A glutamate on one helix of the target, a DUF309 domain-containing protein from Nitratifractor, sat against the CDR3 loop of a 124-residue nanobody in the starting model. All structures here were computed rather than measured, so every effect on binding should be read as a prediction.

Target sequence: MPRENEDLDGALRAFCHCLSRGEFFEAHEVLEEAWHPLRRRNDPLASPVKGLINAAIAFEHLRRKRPKSRRVAAMAMEGYLKRIRREKRLDAAYELVESLRRSWEI

Starting nanobody: QVQLQESGGGLVQAGGSLRLSCATSTHIKDQLFMAWFRQAPGKEREFVAVLIVIVGGTDYANSVKNRFTISRDNAKNTVYLQMNSLKPEDTAVYYCAALSSVGRPSYRESYDNWGQGTQVTVSS

Computed backbone of the complex, before any changes:
Amino acid sequence: MPRENEDLDGALRAFCHCLSRGEFFEAHEVLEEAWHPLRRRNDPLASPVKGLINAAIAFEHLRRKRPKSRRVAAMAMEGYLKRIRREKRLDAAYELVESLRRSWEI
Amino acid sequence: QVQLQESGGGLVQAGGSLRLSCATSTHIKDQLFMAWFRQAPGKEREFVAVLIVIVGGTDYANSVKNRFTISRDNAKNTVYLQMNSLKPEDTAVYYCAALSSVGRPSYRESYDNWGQGTQVTVSS
Repeated sequence: MPRENEDLDGALRAFCHCLSRGEFFEAHEVLEEAWHPLRRRNDPLASPVKGLINAAIAFEHLRRKRPKSRRVAAMAMEGYLKRIRREKRLDAAYELVESLRRSWEI
Repeated sequence: QVQLQESGGGLVQAGGSLRLSCATSTHIKDQLFMAWFRQAPGKEREFVAVLIVIVGGTDYANSVKNRFTISRDNAKNTVYLQMNSLKPEDTAVYYCAALSSVGRPSYRESYDNWGQGTQVTVSS
């Protein structure tokens, strides 16, 4: 039986691919699947991975431009910012999230 | 496989402007990232600017923010670097780079396709 934790690096690559293409809903979905087993076992990576999921949610709300989208995006972005942690496995995802934040001034 | 050719470099006075061009042999949208890097004598090649192609986002090294602008013309398969308020420390060979797969867009090691470079010299 494949283990979700064994796929975290694959999920991070898929997350970055989705972000680079503006597929923000899909980015959150692929990483959420890898996040659940981390959370269940209290893995130290669960918190910063949840942060990355929140960043994708923030970007999706900004893309949709619906009523209250900016407030929801700001709340999700705070969820990302408060969970940032130095972790080499997450460096590529952090770089791309931060480049998008700077490009959109958020 | 993609071929990149830079042009537009030259000698310019401090405070001046230049526009660099990077002609690509394929559609720009075949790439995930198009970037400019530069290399001063005795230094490593450093990140300048990136276009996140599909999304349309841009990002810049802190040393060039608000002075340099990366842009593109899809019909001409060309990426540009508009360089304003040039300083002597901007003197370098400027390289265009392309990345069609997942990678870190500010890291030179991510890029597998490079142009030959164009010299920019800023005199005081």

That glutamate, target E95, formed a salt bridge with binder R104, hydrogen-bonded to S106 and lay against P105 and Y107. In CDR2, binder I52, I54 and V55 rested on target L100, R21 and W104 respectively, while binder D59 paired with target R102. Each design was compared with the template, meaning the best design up to that point.

## Design 1: Y107F

Grafting Y107F onto the template greatly loosened its predicted grip on the target. The CDR3 tyrosine had lain against target E95, and with phenylalanine the nanobody could not be placed reliably. Only a hydroxyl was removed, which suggested that this polar group suited the acidic neighborhood or helped hold the loop in shape.

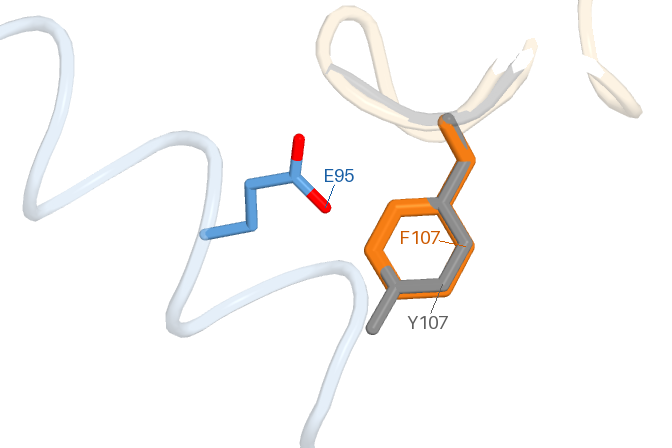
Y107F overlaid on the template's pose near target E95, with the old side chain gray, the new one orange and the target residue blue. Throughout, dashed lines are the polar contacts of just the one model drawn; the discussion ignores those that don't recur across predictions.

## Design 2: V102P

Predicted binding deteriorated sharply after V102P. Both valine and proline at this CDR3 position touched target H17, but over in CDR2, binder V55 lost its contact with target W104. Proline restricts the backbone and lacks an amide hydrogen, so it may have altered how the whole nanobody sat.

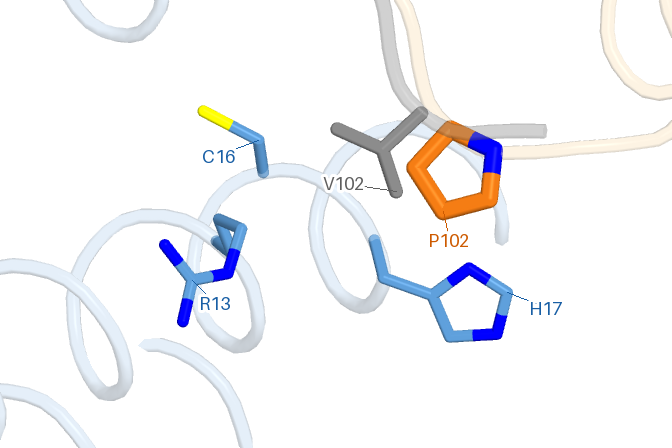
V102P beside target R13, C16 and H17.

## Design 3: I52V+I54M

Binding was modeled for I52V+I54M, which hurt it badly. In CDR2, V52 kept the isoleucine's contact with target L100 and added target S20, while M54 stayed against target R21. These contacts did not explain the drop, and neither substitution could be singled out.

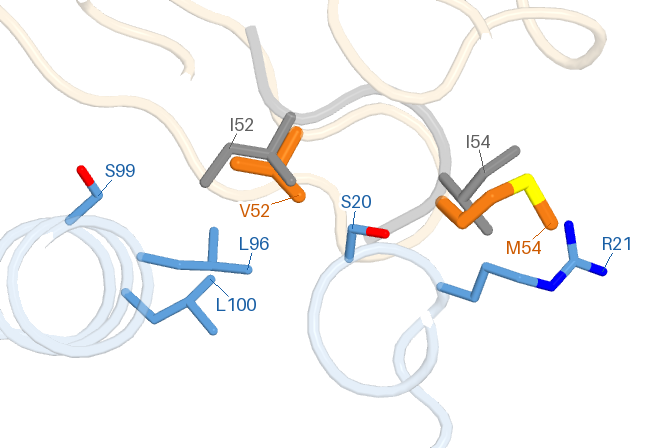
I52V+I54M among target S20, R21, L96, S99 and L100.

## Design 4: R104K

The binder with R104K was predicted to fall far short of the template. The CDR3 arginine had lain along target D91 and A92 while forming its salt bridge with E95, and the lysine variant had no dependable bound arrangement. Positive charge was preserved, so the longer reach and flat hydrogen-bonding group of arginine probably mattered.

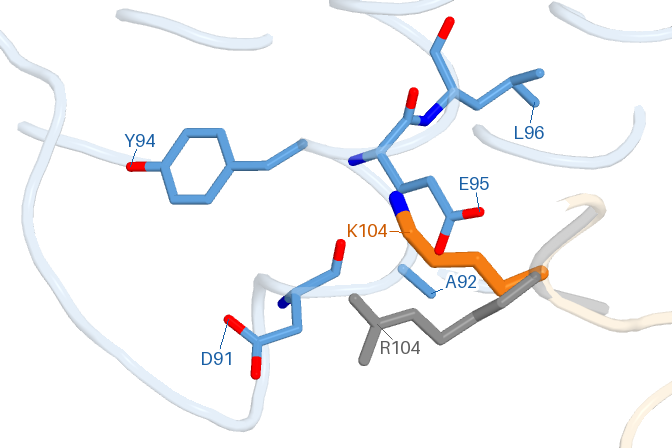
R104K overlaid on the template's pose, with target D91, A92, Y94, E95 and L96.

## Design 5: F33V+D59F

F33V+D59F, applied to the template, yielded a much looser binder in the prediction. F33 in CDR1 had touched target S20 and L96, and D59 in CDR2 had made a hydrogen bond to target S99 and a salt bridge with R102. The variant's placement was too uncertain to read new contacts. Losing a carboxylate beside these polar partners was a plausible cost, although it could not be separated from the change at position 33.

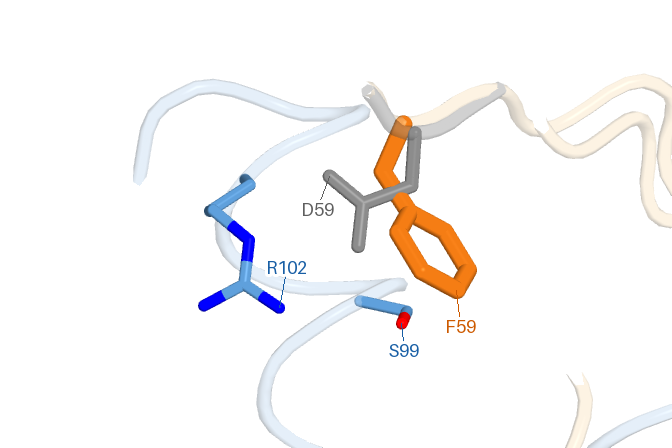
D59F overlaid on the template's pose, with target S99 and R102.

## Design 6: G57E

Adding G57E to the template weakened its computed hold severely. The CDR2 glycine had only grazed target S103, yet with glutamate no trustworthy complex emerged. Despite the nearby positive charge of target R102, the position may have lacked room for a side chain or needed the backbone freedom of glycine.

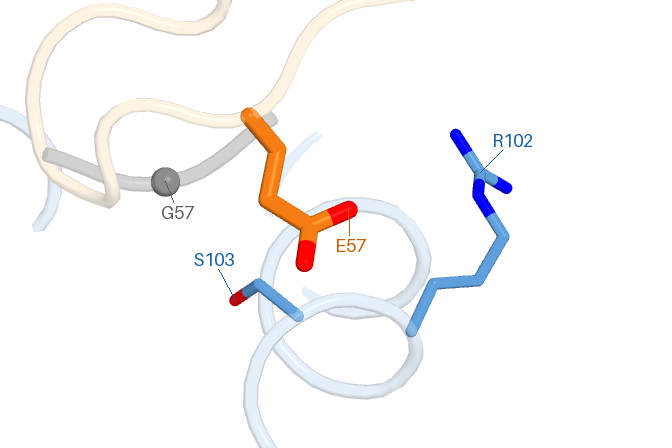
G57E near target R102 and S103.

## Design 7: R104K+S106Y

Modeled binding fell steeply after R104K+S106Y. Binder R104 and S106 had both made polar bonds to target E95, and the variant could not be positioned with confidence. R104K alone had already done similar damage, so little could be learned about the tyrosine.

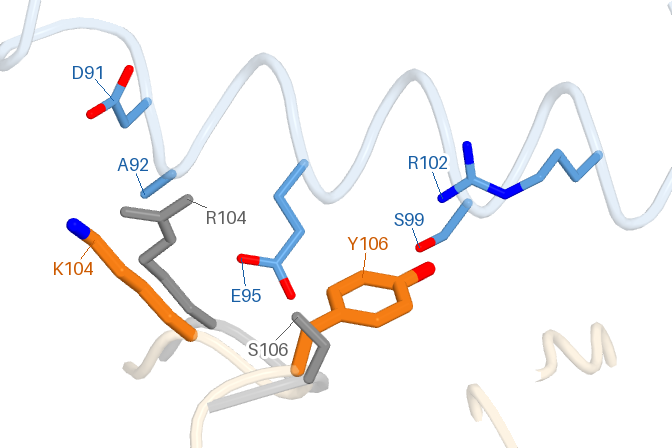
R104K+S106Y overlaid on the template's pose, with target D91, A92, E95, S99 and R102.

## Design 8: K29G

Binding was computed for K29G, which helped it, and the substitution entered the template. Neither lysine nor glycine at this CDR1 position made lasting contact with the target, so the interface offered no explanation. Glycine may have let the loop adopt a more comfortable backbone shape.

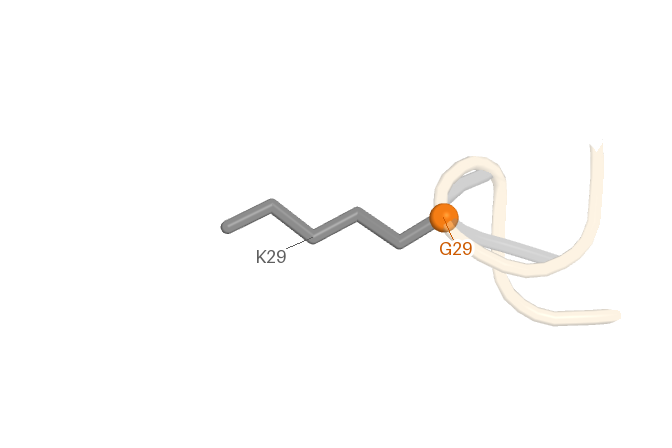
K29G, with no target residue close enough to be drawn.

## Design 9: S101V

The binder with S101V was predicted to outbind the template and replaced it, carrying K29G along. This CDR3 position had no persistent target contact before or after, but its neighbor, binder V102, moved from target H17 to C16. Valine branches close to the backbone and limits its conformations, so it may have helped by repositioning the loop.

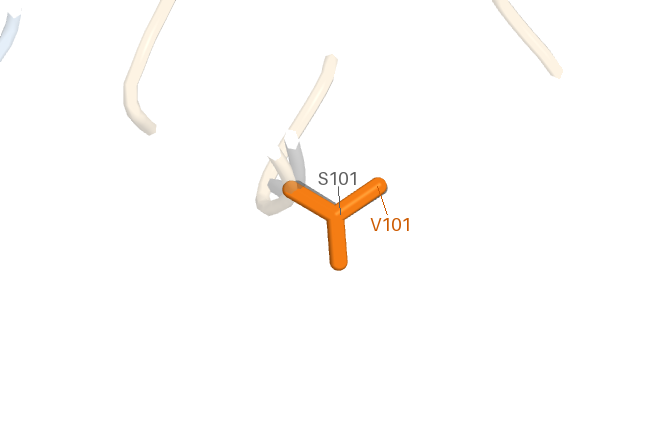
S101V, with no target residue near enough to appear.

## Design 10: I52M

I52M yielded a binder of about the same predicted strength as the template and was not kept. The isoleucine had touched target S20 and L100, whereas methionine touched S99 and L100. Binder L32 and V55 took up contact with target S20, V55 also forming a backbone hydrogen bond there while leaving target R21. The site seemed to accommodate a flexible hydrophobic residue of similar size, with no net gain.

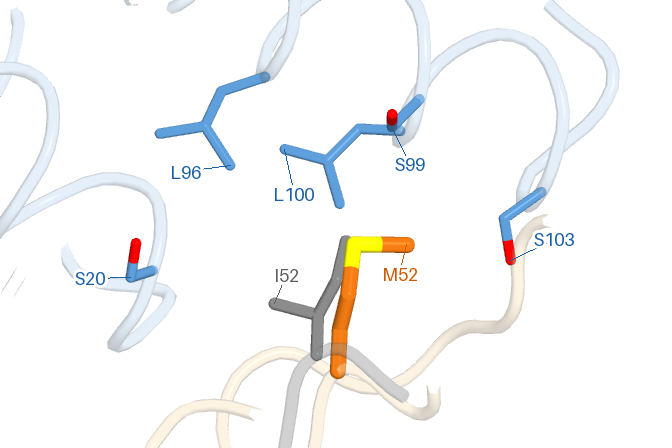
I52M among target S20, L96, S99, L100 and S103.

## Design 11: V102A

Grafting V102A onto the template loosened its predicted grip. The valine had rested on target C16, and alanine touched both C16 and H17, while binder V55 lost target R21. That same loss had accompanied the neutral I52M, so a likelier cause was that the smaller side chain buried less surface against the helix.

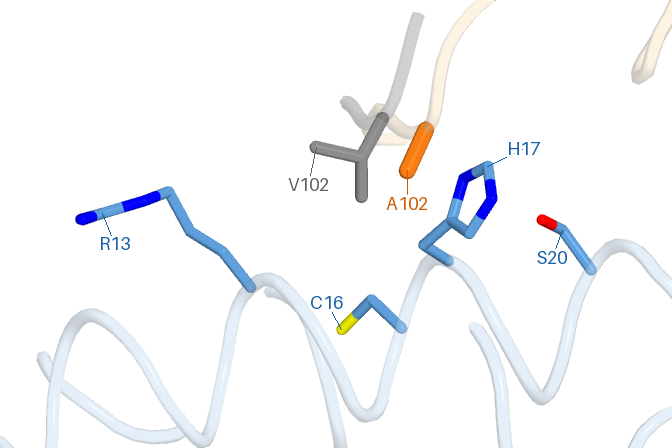
V102A beside target R13, C16, H17 and S20.

## Design 12: F33L+S106R

Predicted binding improved after F33L+S106R, and both substitutions joined the template. Binder F33 had touched target L96, whereas L33 made no stable contact. Binder I52 now reached that leucine, and binder V55 settled onto target S20 with a hydrogen bond between their backbones.

In CDR3, R106 kept the backbone hydrogen bond to target E95 but gave up the one from the serine side chain, and it brought a positive charge close to target R102. These local changes looked unfavorable, so the gain may have come from a better seating of CDR2. Neither substitution was tried alone, and the credit belonged to the pair.

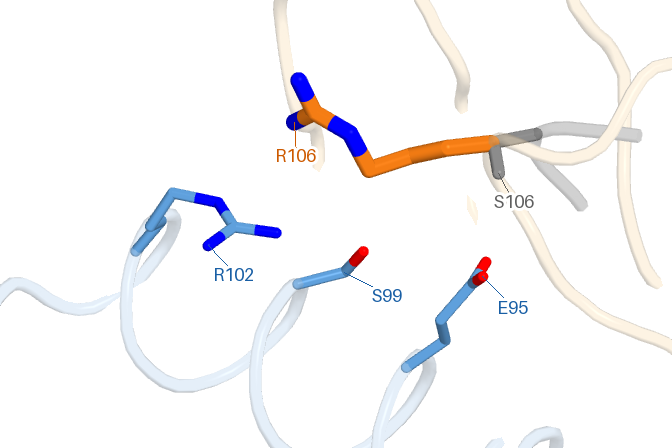
S106R near target E95, S99 and R102.

## Design 13: L32V

Binding was evaluated for L32V, which neither helped nor hurt in the prediction, and the template stayed as it was. The CDR1 leucine had leaned on target H17, while the shorter valine only brushed S20. The leucine's contact therefore appeared to contribute little.

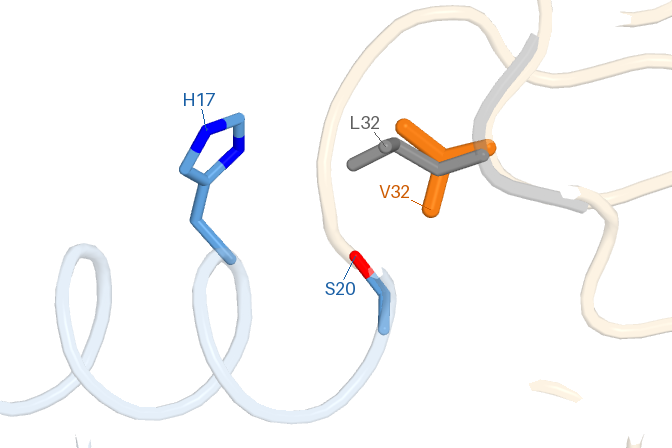
L32V near target H17 and S20.

## Design 14: R104F

The binder with R104F underperformed the template by a wide predicted margin. Binder R104 by now formed salt bridges with both target D91 and E95 and lay against A92. With phenylalanine, no reliable binding mode was found. An aromatic ring offers bulk but cannot pair with carboxylates, and together with the lysine result this pointed to a need for both the charge and the shape of arginine.

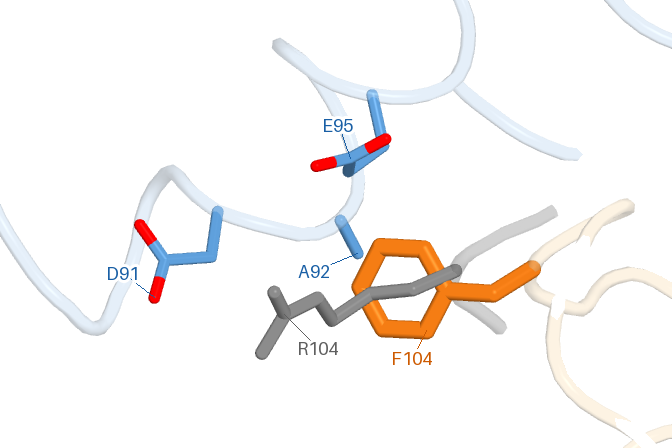
R104F beside target D91, A92 and E95.

## Design 15: L32I+V55L

L32I+V55L, applied to the template, gave a far weaker modeled binder. I32 only skimmed target H17 and S20. In CDR2, L55 retained the backbone hydrogen bond to target S20 but exchanged the valine's packing on S20, R21, G22 and W104 for F24 and L100. Since position 32 had tolerated valine, a poor fit of the longer residue at 55 was the likelier cause, though the pair did not isolate it.

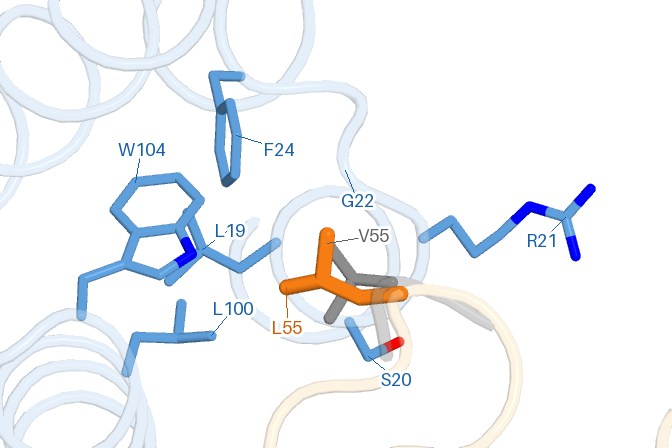
V55L among target L19, S20, R21, G22, F24, L100 and W104.

## Design 16: G57P

Introducing G57P greatly weakened the template's predicted hold. Glycine had made only glancing contact with target L100 and S103, whereas proline pressed against L100 and W104. Binder L32 gained contact with target S20, but binder V55 lost its backbone hydrogen bond to that residue. As with glutamate, the result suggested that this part of CDR2 needed a very small, flexible residue.

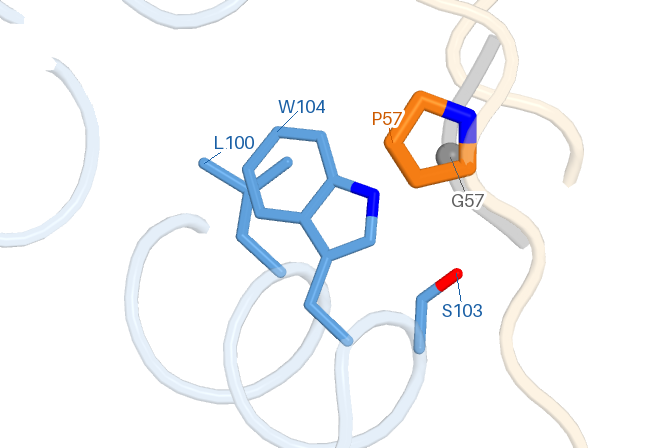
G57P beside target L100, S103 and W104.

## Design 17: I54L+T58S

Computed binding deteriorated after I54L+T58S. Locally little changed, as L54 still lay on target R21 and S58 kept the backbone hydrogen bond to target S103. Nearby, binder I52 shifted from target S20 and L96 to S99, and binder L32 picked up S20. Binder V55 gained target F24 but lost its hydrogen bond to S20. The two conservative substitutions may have displaced CDR2, with the share of each unknown.

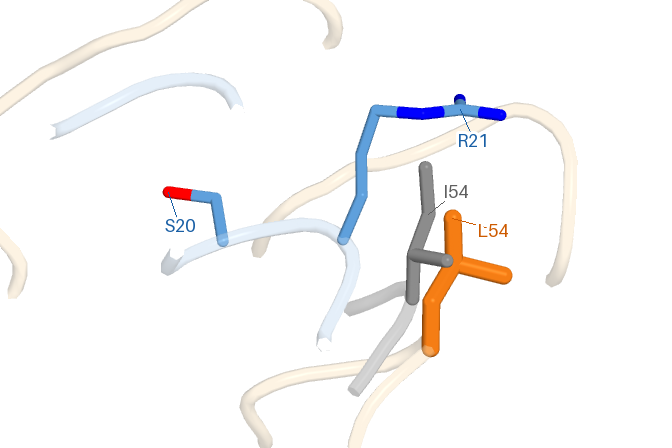
I54L near target S20 and R21.

## Design 18: I54G

Binding was modeled for I54G, which left it about the same, and the substitution was not carried forward. The isoleucine's packing on target R21 gave way to a backbone hydrogen bond between G54 and target S20, while binder V55 traded target R21 for F24. The new bond may have offset the lost side chain.

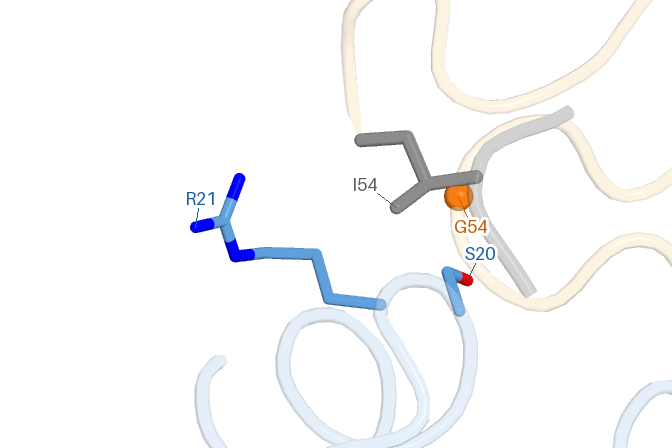
I54G near target S20 and R21.

## The resulting nanobody

The best design overall was design 12, carrying K29G+F33L+S101V+S106R. Its predicted binding was far better than that of the starting nanobody, and its interface was modeled with confidence.

Final sequence: QVQLQESGGGLVQAGGSLRLSCATSTHIGDQLLMAWFRQAPGKEREFVAVLIVIVGGTDYANSVKNRFTISRDNAKNTVYLQMNSLKPEDTAVYYCAALSVVGRPRYRESYDNWGQGTQVTVSS

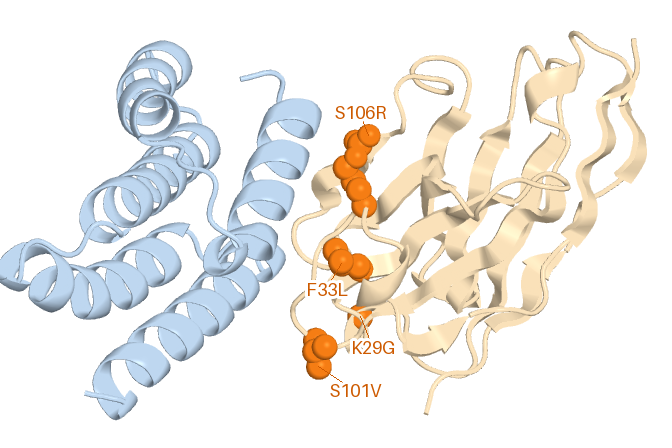
The whole final complex, with the target pale blue, the binder pale orange and the side chains that differ from the start as orange spheres.

## What the predictions favored

At the acidic patch of target D91 and E95, the predictions favored arginine at binder position 104, where neither lysine nor phenylalanine served. Binder P105 packed on target E95 and L96, the backbone at binder 106 hydrogen-bonded to E95, and tyrosine was strongly preferred to phenylalanine at 107. Against target C16 and H17, valine at binder 102 did better than alanine or proline.

CDR2 carried most of the remaining interface. The models favored a sizeable hydrophobic residue, isoleucine or methionine, at binder 52 against target L100, and glycine at binder 57. The best design also retained a compact V55 between target S20 and W104, a backbone hydrogen bond from binder T58 to target S103, and an acidic D59 facing target S99 and R102. Those three binder positions were changed only in paired substitutions, so their individual needs were less certain.

Binder position 32 tolerated valine and 54 tolerated glycine. The predicted gains came from G29 and V101, which lay outside steady contact, and from L33 and R106 together. For this target, the predictions favored tuning the residues around the contact loops while avoiding proline at binder 57 or 102, glutamate at 57, and loss of the arginine facing the acidic patch.